Scientist: The target is a DUF3644 domain-containing protein from Gammaproteobacteria: MTREDKRILLLEFFREKEERNECFSVVQAAAATGYNTKSIIKYINEKLKGEFIFKSGNNSFTSKGLTKISNYEFIRLMSQSTSSKEITPQERMYQQLIKRSLDAFTLALEVYNRPSLCNRVEAFTILMVNSWELFLKAEILNN

The starting design is a 93-residue minibinder: SLLRIVFRLLSSDDPEDYESAERWAKLLERRGRTRLARALSRAVANGRENPPTPEQQEEFDRAFDRLFPGYDDEDKENFFEAFFASFMAVLVR

Folding the sequences together gives this model.
């Protein structure tokens, strides 16, 4: 069974429980779909909790709103990265500056480690100082 | 000179120097930054084997001064020591 088929089975399970106003467990969802329980917990916690799936007791959940979305919308929702929704523009810039600083620092060391390169010292100097500037800019944003 | 300061930090073998490049390379390896850890370890070995000549140090200082005027030798030293410690601490978080 393909990954998309299991996702459709999962949506159908949630819709059925929603229509009948019934609670469900992770074990029941796993049994209905062929997913293991870790995968069900992951999908609930990362994609669906707070918007469509709500905890109603110990090991018990309810569904709201999933009868009103299409199979396509559900598949799209299940494919979204949650980290992109929670990162502010300022935090994204900080992470980019740190990554660029790391890349420049690593390249500076790699250039230095190649004794046959022309202008090795000059290239090392440019890369190391660039790494330094990017790091300082990142730290200004974090303050 | 600035290049000497960088190589002093990279080549320190003081067992009580928790911010030595060798110690940082081990921490980076444990955090999965394998490319940087290897580059840093190799740079440490190269600095011990082939320390920079005075001419190379002067060339580095001239390049730095051209790009970033207004820093004296003490400013450069303080800056690089603070940069190494702060940057490495961020990378191993």
């Amino acid at each position: 069974m393909t990954r998309e088929d299991k996702r459709i089975l999962l949506l159908e399970f949630f819709r059925e429980k929603e229509e009948r106003n019934e609670c469900f467990s992770v074990v029941q969802a796993a049994a209905a779909t062929g997913y293991n329980t870790k995968s069900i917990i992951k999908y609930i916690n990362e994609k669906l909790k707070g918007e469509f799936i709500f905890k109603s007791g110990n090991n018990s959940f309810t569904s709201k709103g999933l009868t009103k979305i299409s199979n396509y919308e559900f598949i799209r929702l299940m494919s979204q990265s949650t980290s992109s929704k929670e990162i502010t523009p300022q935090e994204r810039m900080y992470q980019q500056l740190i990554k660029r600083s790391l890349d420049a620092f690593t390249l500076a060391l790699e250039v230095y480690n190649r004794p046959s390169l022309c202008n090795r010292v000059e290239a090392f100097t440019i890369l190391m100082v660039n790494s330094w500037e990017l790091f300082l800019k990142a730290e200004i944003l974090n303050n | 000179s600035l290049l000497r300061i960088v190589f002093r930090l990279l080549s320190s073998d003081d067992p009580e120097d928790y911010e030595s490049a060798e110690r940082w390379a081990k921490l980076l390896e444990r955090r999965g930054r394998t490319r940087l850890a290897r580059a840093l370890s190799r740079a440490v070995a190269n600095g011990r084997e082939n320390p920079p000549t005075p001419e190379q140090q002067e060339e580095f200082d001239r390049a730095f001064d051209r790009l970033f005027p207004g820093y004296d030798d003490e400013d450069k030293e303080n800056f690089f020591e603070a940069f190494f410690a702060s940057f490495m601490a961020v990378l191993v978080r």

What is the site like?

Colleague: It is largely helical, with hydrophobic target residues L102, F105, L109, Y112, W132 and F135 alongside polar E110, N113 and E122. All structures and binding changes here are computed, not measured.

Scientist: What does N46L/F83I do to the binder?

Colleague: The modelled interaction gets weaker. N46, in helix 3, hydrogen-bonds to target N113, and F83, in helix 5, lies against target F105, W132 and F135. Leucine cannot make that bond and isoleucine lacks a ring, but the variant has no reliable placement to check.

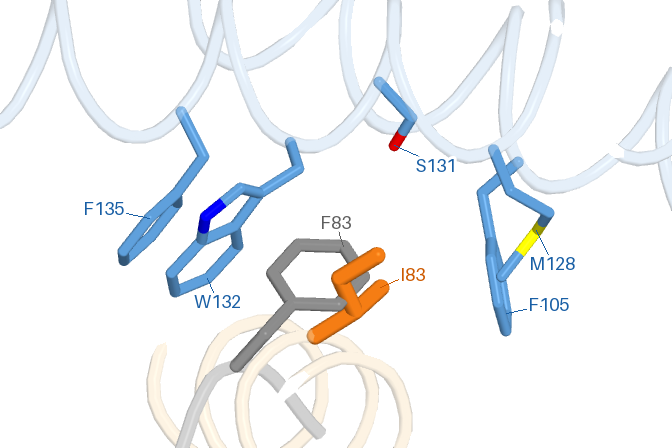
F83I near target F105, W132 and F135, with the old side chain gray, the new orange and target residues blue. Only one of the repeated predictions is pictured each time, with dashes for its possible hydrogen bonds; the text counts only contacts that most of the models share.

Scientist: And F64W/R66I, in helix 4?

Colleague: That is predicted to be damaging. F64 originally touches target W132, while R66 has no stable partner. Tryptophan may be too bulky, though the new arrangement is uncertain.

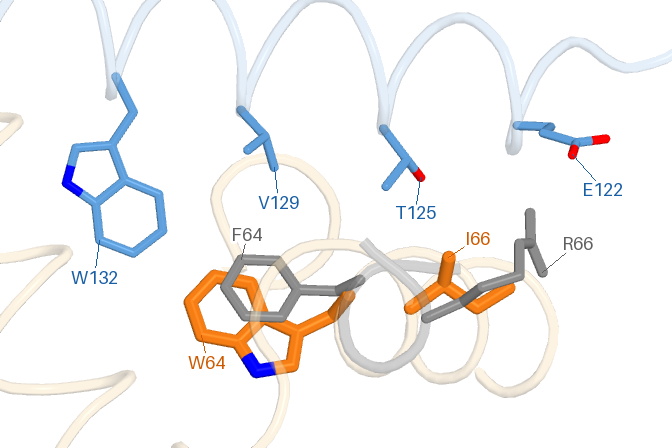
F64W/R66I overlaid on the earlier pose, near target E122 and W132.

Scientist: What about F64L/L91F?

Colleague: It is predicted to bind more weakly. It removes the ring beside target W132 and adds one in helix 5, where L91 meets target L102. Without a trustworthy complex, the cause stays open.

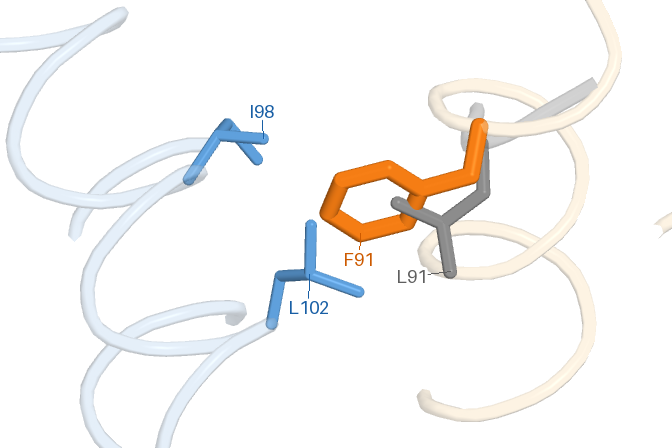
L91F overlaid on the earlier pose, near target I98 and L102.

Scientist: How does R42Q/F87L fare?

Colleague: It is predicted to be tolerated. Q42, in helix 3, still touches target N113. In helix 5, L87 keeps target L102 and F105 but loses S101 and F135, and the binder repositions. A smaller hydrophobe apparently suffices, but the starting design remains the running best.

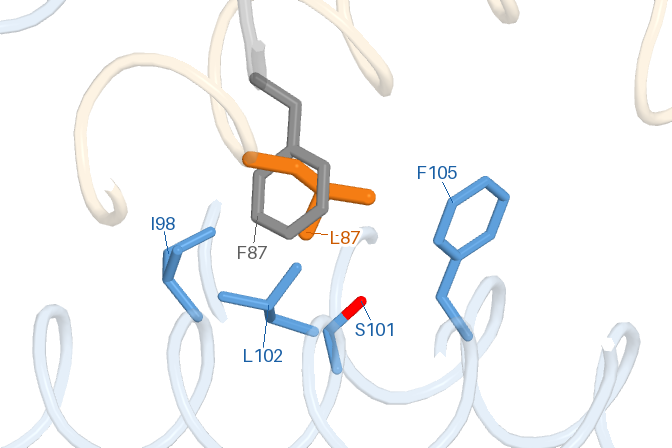
F87L near target L102 and F105, with the old binder overlaid on the new pose.

Scientist: And L36Q/A39V, in helix 3?

Colleague: The modelled interaction weakens. V39 adds target E110 to its contact with L109, but Q36 loses leucine's hold on target F105 and T106, and the binder moves. A polar amide probably suits that greasy patch poorly.

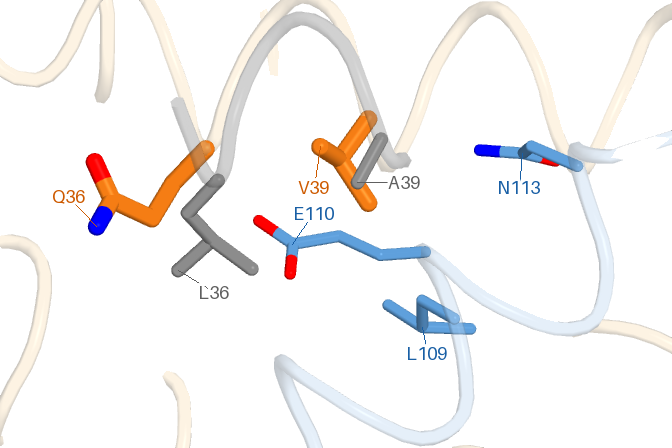
L36Q/A39V near target L109, E110 and N113, with the old binder overlaid.

Scientist: What happens with F60I/A63Y, in helix 4?

Colleague: Predicted binding is weaker. Both residues touch target T125, with I60 adding V121 and Y63 adding I126. However, the binder settles differently, and its F7 and M88 lose target Y112 and F105. The larger residue at 63 may displace it.

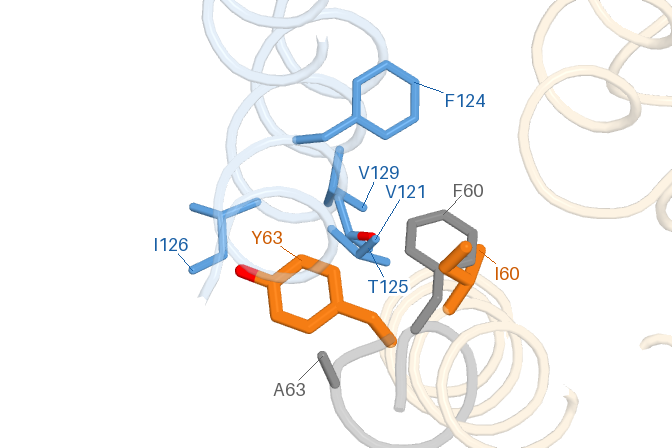
F60I/A63Y near target V121, T125 and I126.

Scientist: And F64R/F87W?

Colleague: The pair is predicted to be damaging. It puts a charge where F64 meets target W132, and a larger ring where F87 sits between target F105 and F135. Either could disrupt packing, but no dependable pose emerges.

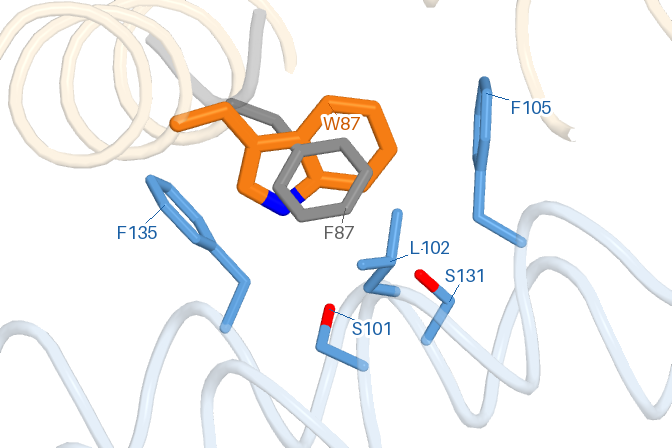
F87W overlaid on the earlier pose, near target F105 and F135.

Scientist: What about R35E/Q56D?

Colleague: The modelled interaction gets stronger, making this the running best. In helix 3, E35 gives up arginine's salt bridge to target E110 and only grazes T106. In helix 4, D56 sits closer against target V121, while binder E59, A63 and L67 gain contacts with target E122 and I126. Better seating of that helix may outweigh the lost bridge, though neither change is isolated.

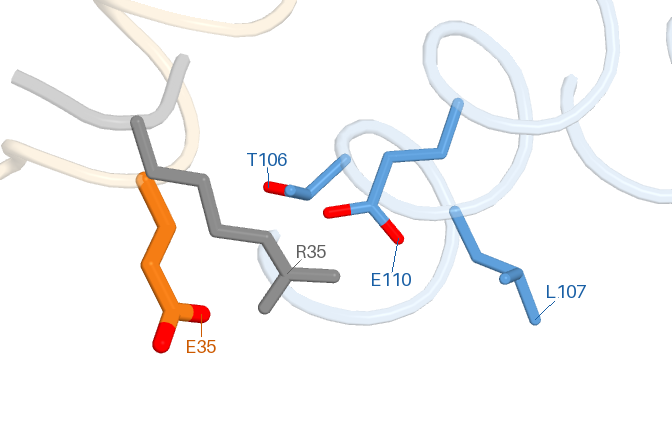
R35E near target T106 and E110.

Scientist: Building on that, L10M/A63I?

Colleague: It is predicted to bind much more weakly. M10, in helix 1, reaches beyond target Y112 to V121 and F124, and I63 keeps target E122 and T125. Yet binder E59, L67 and F83 each lose a contact. Again, bulk at 63 may interfere.

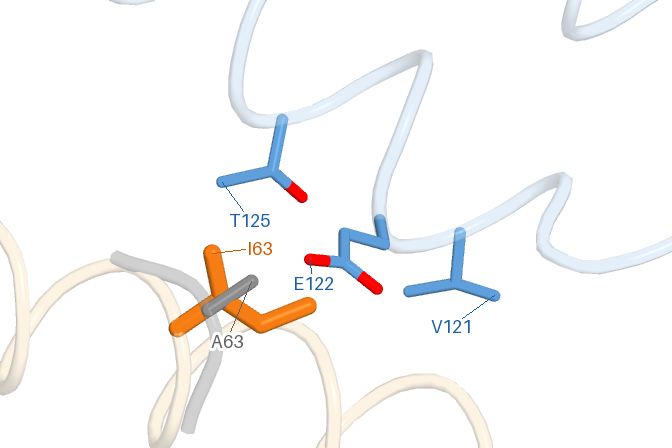
A63I near target V121, E122 and T125.

Scientist: And F64L/F80I?

Colleague: The modelled interaction gets weaker. F64 touches target V129 in the running best, whereas L64 has no lasting contact. In helix 5, I80 trades target M128 for W132. The smaller side chains may leave gaps.

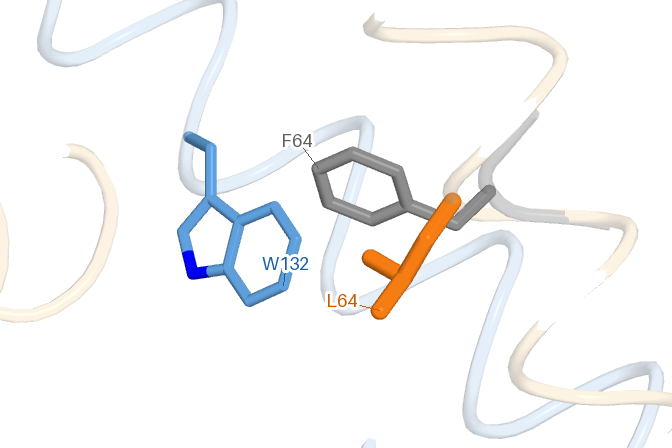
F64L near target W132, with the old binder overlaid.

Scientist: How about F68M/S86L?

Colleague: Predicted binding is about unchanged, so the running best stands. In the loop after helix 4, M68 keeps target V129 but loses W132 and E133. L86, in helix 5, touches target F135 as serine does. Both positions may be permissive, or the effects may cancel.

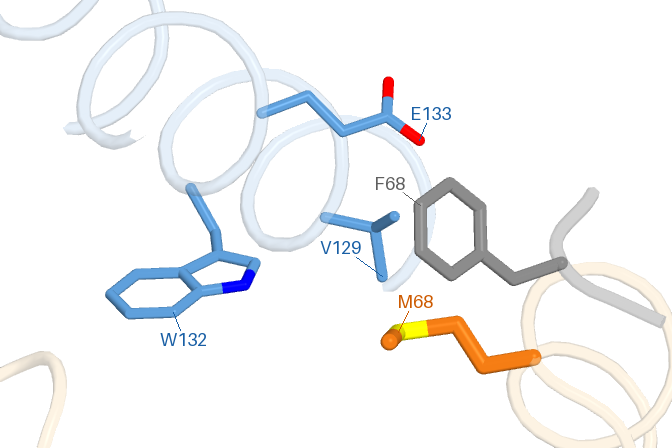
F68M near target V129, W132 and E133.

Scientist: And E59I/F79Y?

Colleague: That is predicted to be damaging. Y79, in helix 5, retains target W132. I59 stays against target V121 but cannot make glutamate's hydrogen bond to the target's E122 backbone. Binder A63 and L67 also lose contacts, suggesting a looser helix 4.

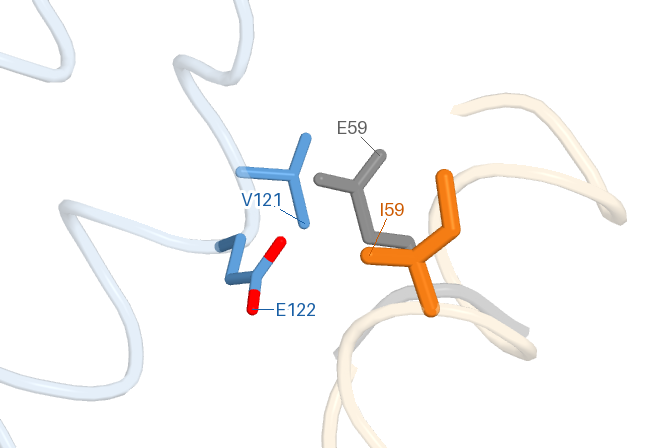
E59I near target V121 and E122, with the old binder overlaid.

Scientist: What does R66L/L91F do?

Colleague: The modelled interaction gets much weaker. R66 forms a salt bridge with target E122 in the running best, and leucine makes no replacement contact. F91 adds target I98 to L102. The lost charge pair may matter, but L91F also appears in an earlier weakened design.

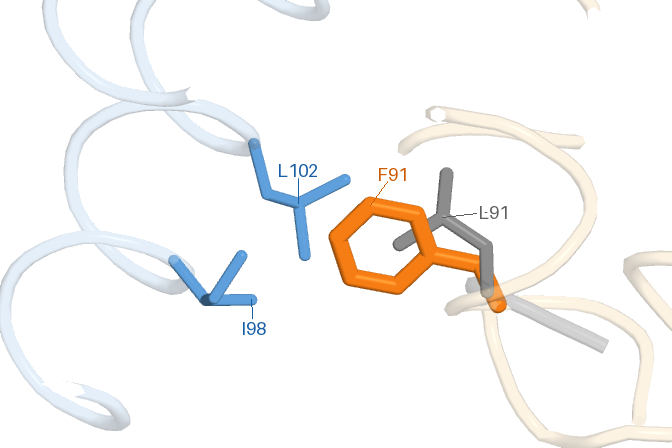
L91F near target I98 and L102, with the old binder overlaid.

Scientist: And E59H/F79V?

Colleague: Predicted binding is far weaker. The changes replace the glutamate bonded to target E122 and the ring against target W132. The variant cannot be placed confidently, so neither can be singled out.

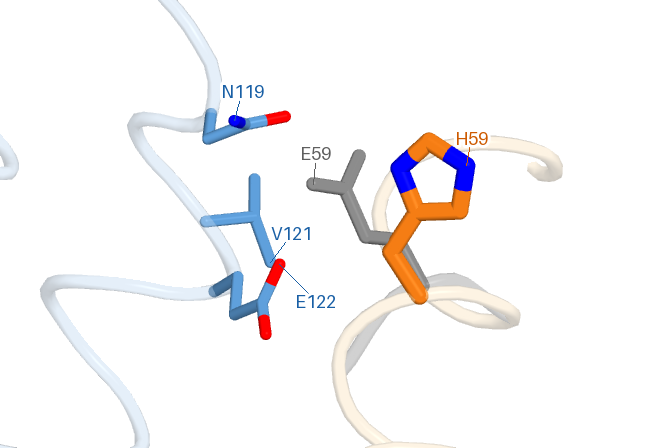
E59H overlaid on the earlier pose, near target V121 and E122.

Scientist: What about A39K/N46H?

Colleague: It is predicted to bind more weakly. K39 gains a salt bridge to target E110, and H46 exchanges the hydrogen bond to target N113 for one to R120. Binder L36 loses target L102. The new pairings apparently fail to compensate.

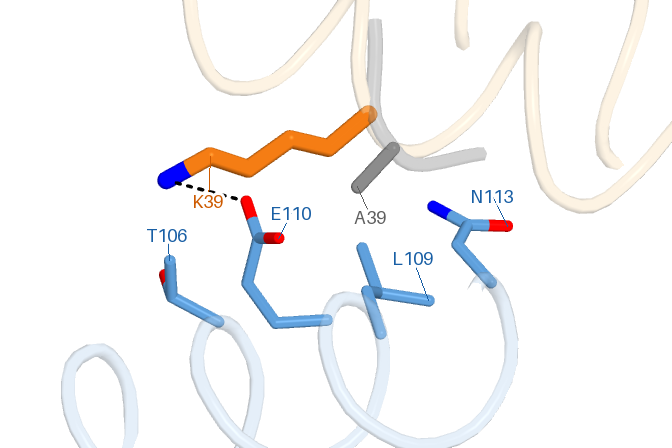
A39K near target L109, E110 and N113, with the old binder overlaid.

Scientist: And L9I/F80Y?

Colleague: This is predicted to be highly advantageous and becomes the running best. I9, in helix 1, stays against target Y112 but loses a backbone hydrogen bond, and Y80 leaves target M128. Binder L67 and F68 gain contacts around target E122, T125 and I126, while D56, E59 and A63 lose some. These contacts do not clearly explain the gain.

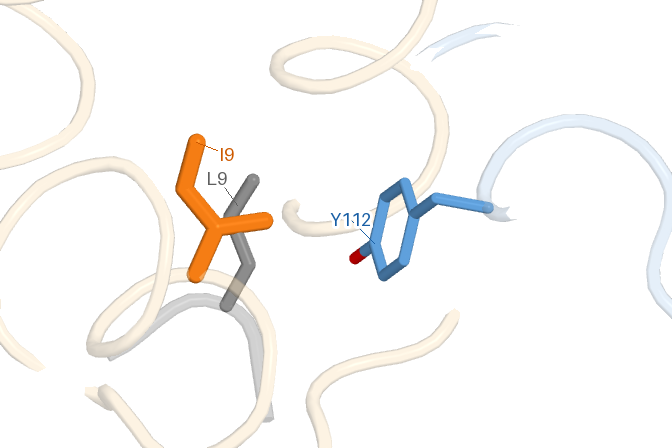
L9I near target Y112, with the old binder overlaid.

Scientist: From there, N46T/F83Y?

Colleague: The modelled interaction weakens. Y83 keeps its neighbours and adds a hydrogen bond to target S131, while T46 touches target Y112 but loses the bond to N113. That loss, or the cost of burying a hydroxyl, could be responsible.

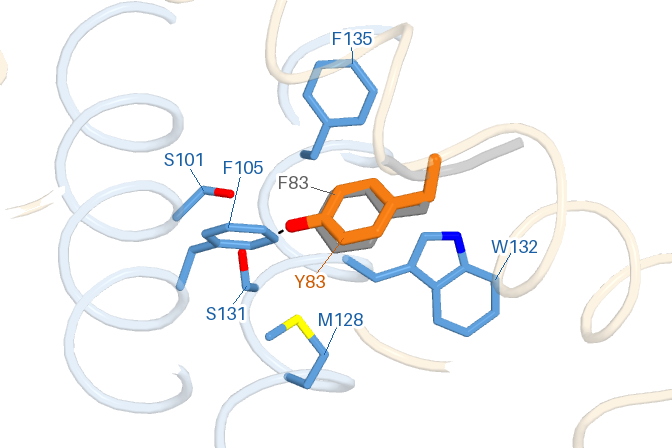
F83Y near target F105, S131, W132 and F135.

Scientist: And E59Q/F83L?

Colleague: It is predicted to be severely damaging. Q59 still touches target V121, but L83 keeps only target W132, losing F105, S131 and F135, and the binder shifts. Leucine probably underfills this aromatic pocket.

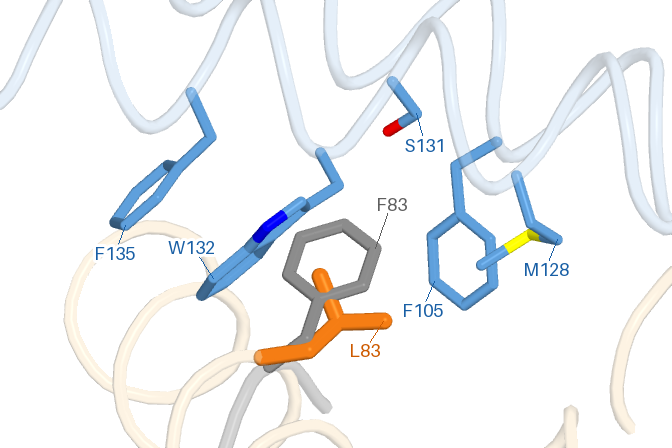
F83L near target F105, S131, W132 and F135.

Scientist: Which design is best overall?

Colleague: The one carrying L9I/R35E/Q56D/F80Y, predicted to bind far more tightly than the start, with a confidently modelled interface: SLLRIVFRILSSDDPEDYESAERWAKLLERRGRTELARALSRAVANGRENPPTPEDQEEFDRAFDRLFPGYDDEDKENFYEAFFASFMAVLVR

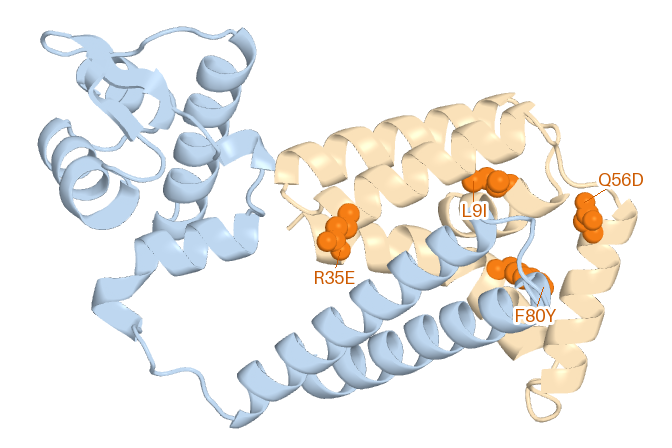
The final complex, with the target pale blue, the binder pale orange and changed side chains as orange spheres.

Scientist: So what does this target want?

Colleague: The predictions favor a hydrophobic core, with binder F83 and F87 against target F105 and F135, F79 against W132, F64 against V129, and L36 and L91 against L102. Leucine appears acceptable at binder position 87. Around that core, they favor binder I9 at target Y112, N46 hydrogen-bonded to target N113, R66 paired with target E122, and glutamate at 59.

They disfavor replacing binder F64 or F83, enlarging A39, A63 or L91, and making L36 polar. Since every change comes paired with another, these preferences are inferences. Extra contacts at one position often come with weaker predicted binding, so judge the fit of the whole interface.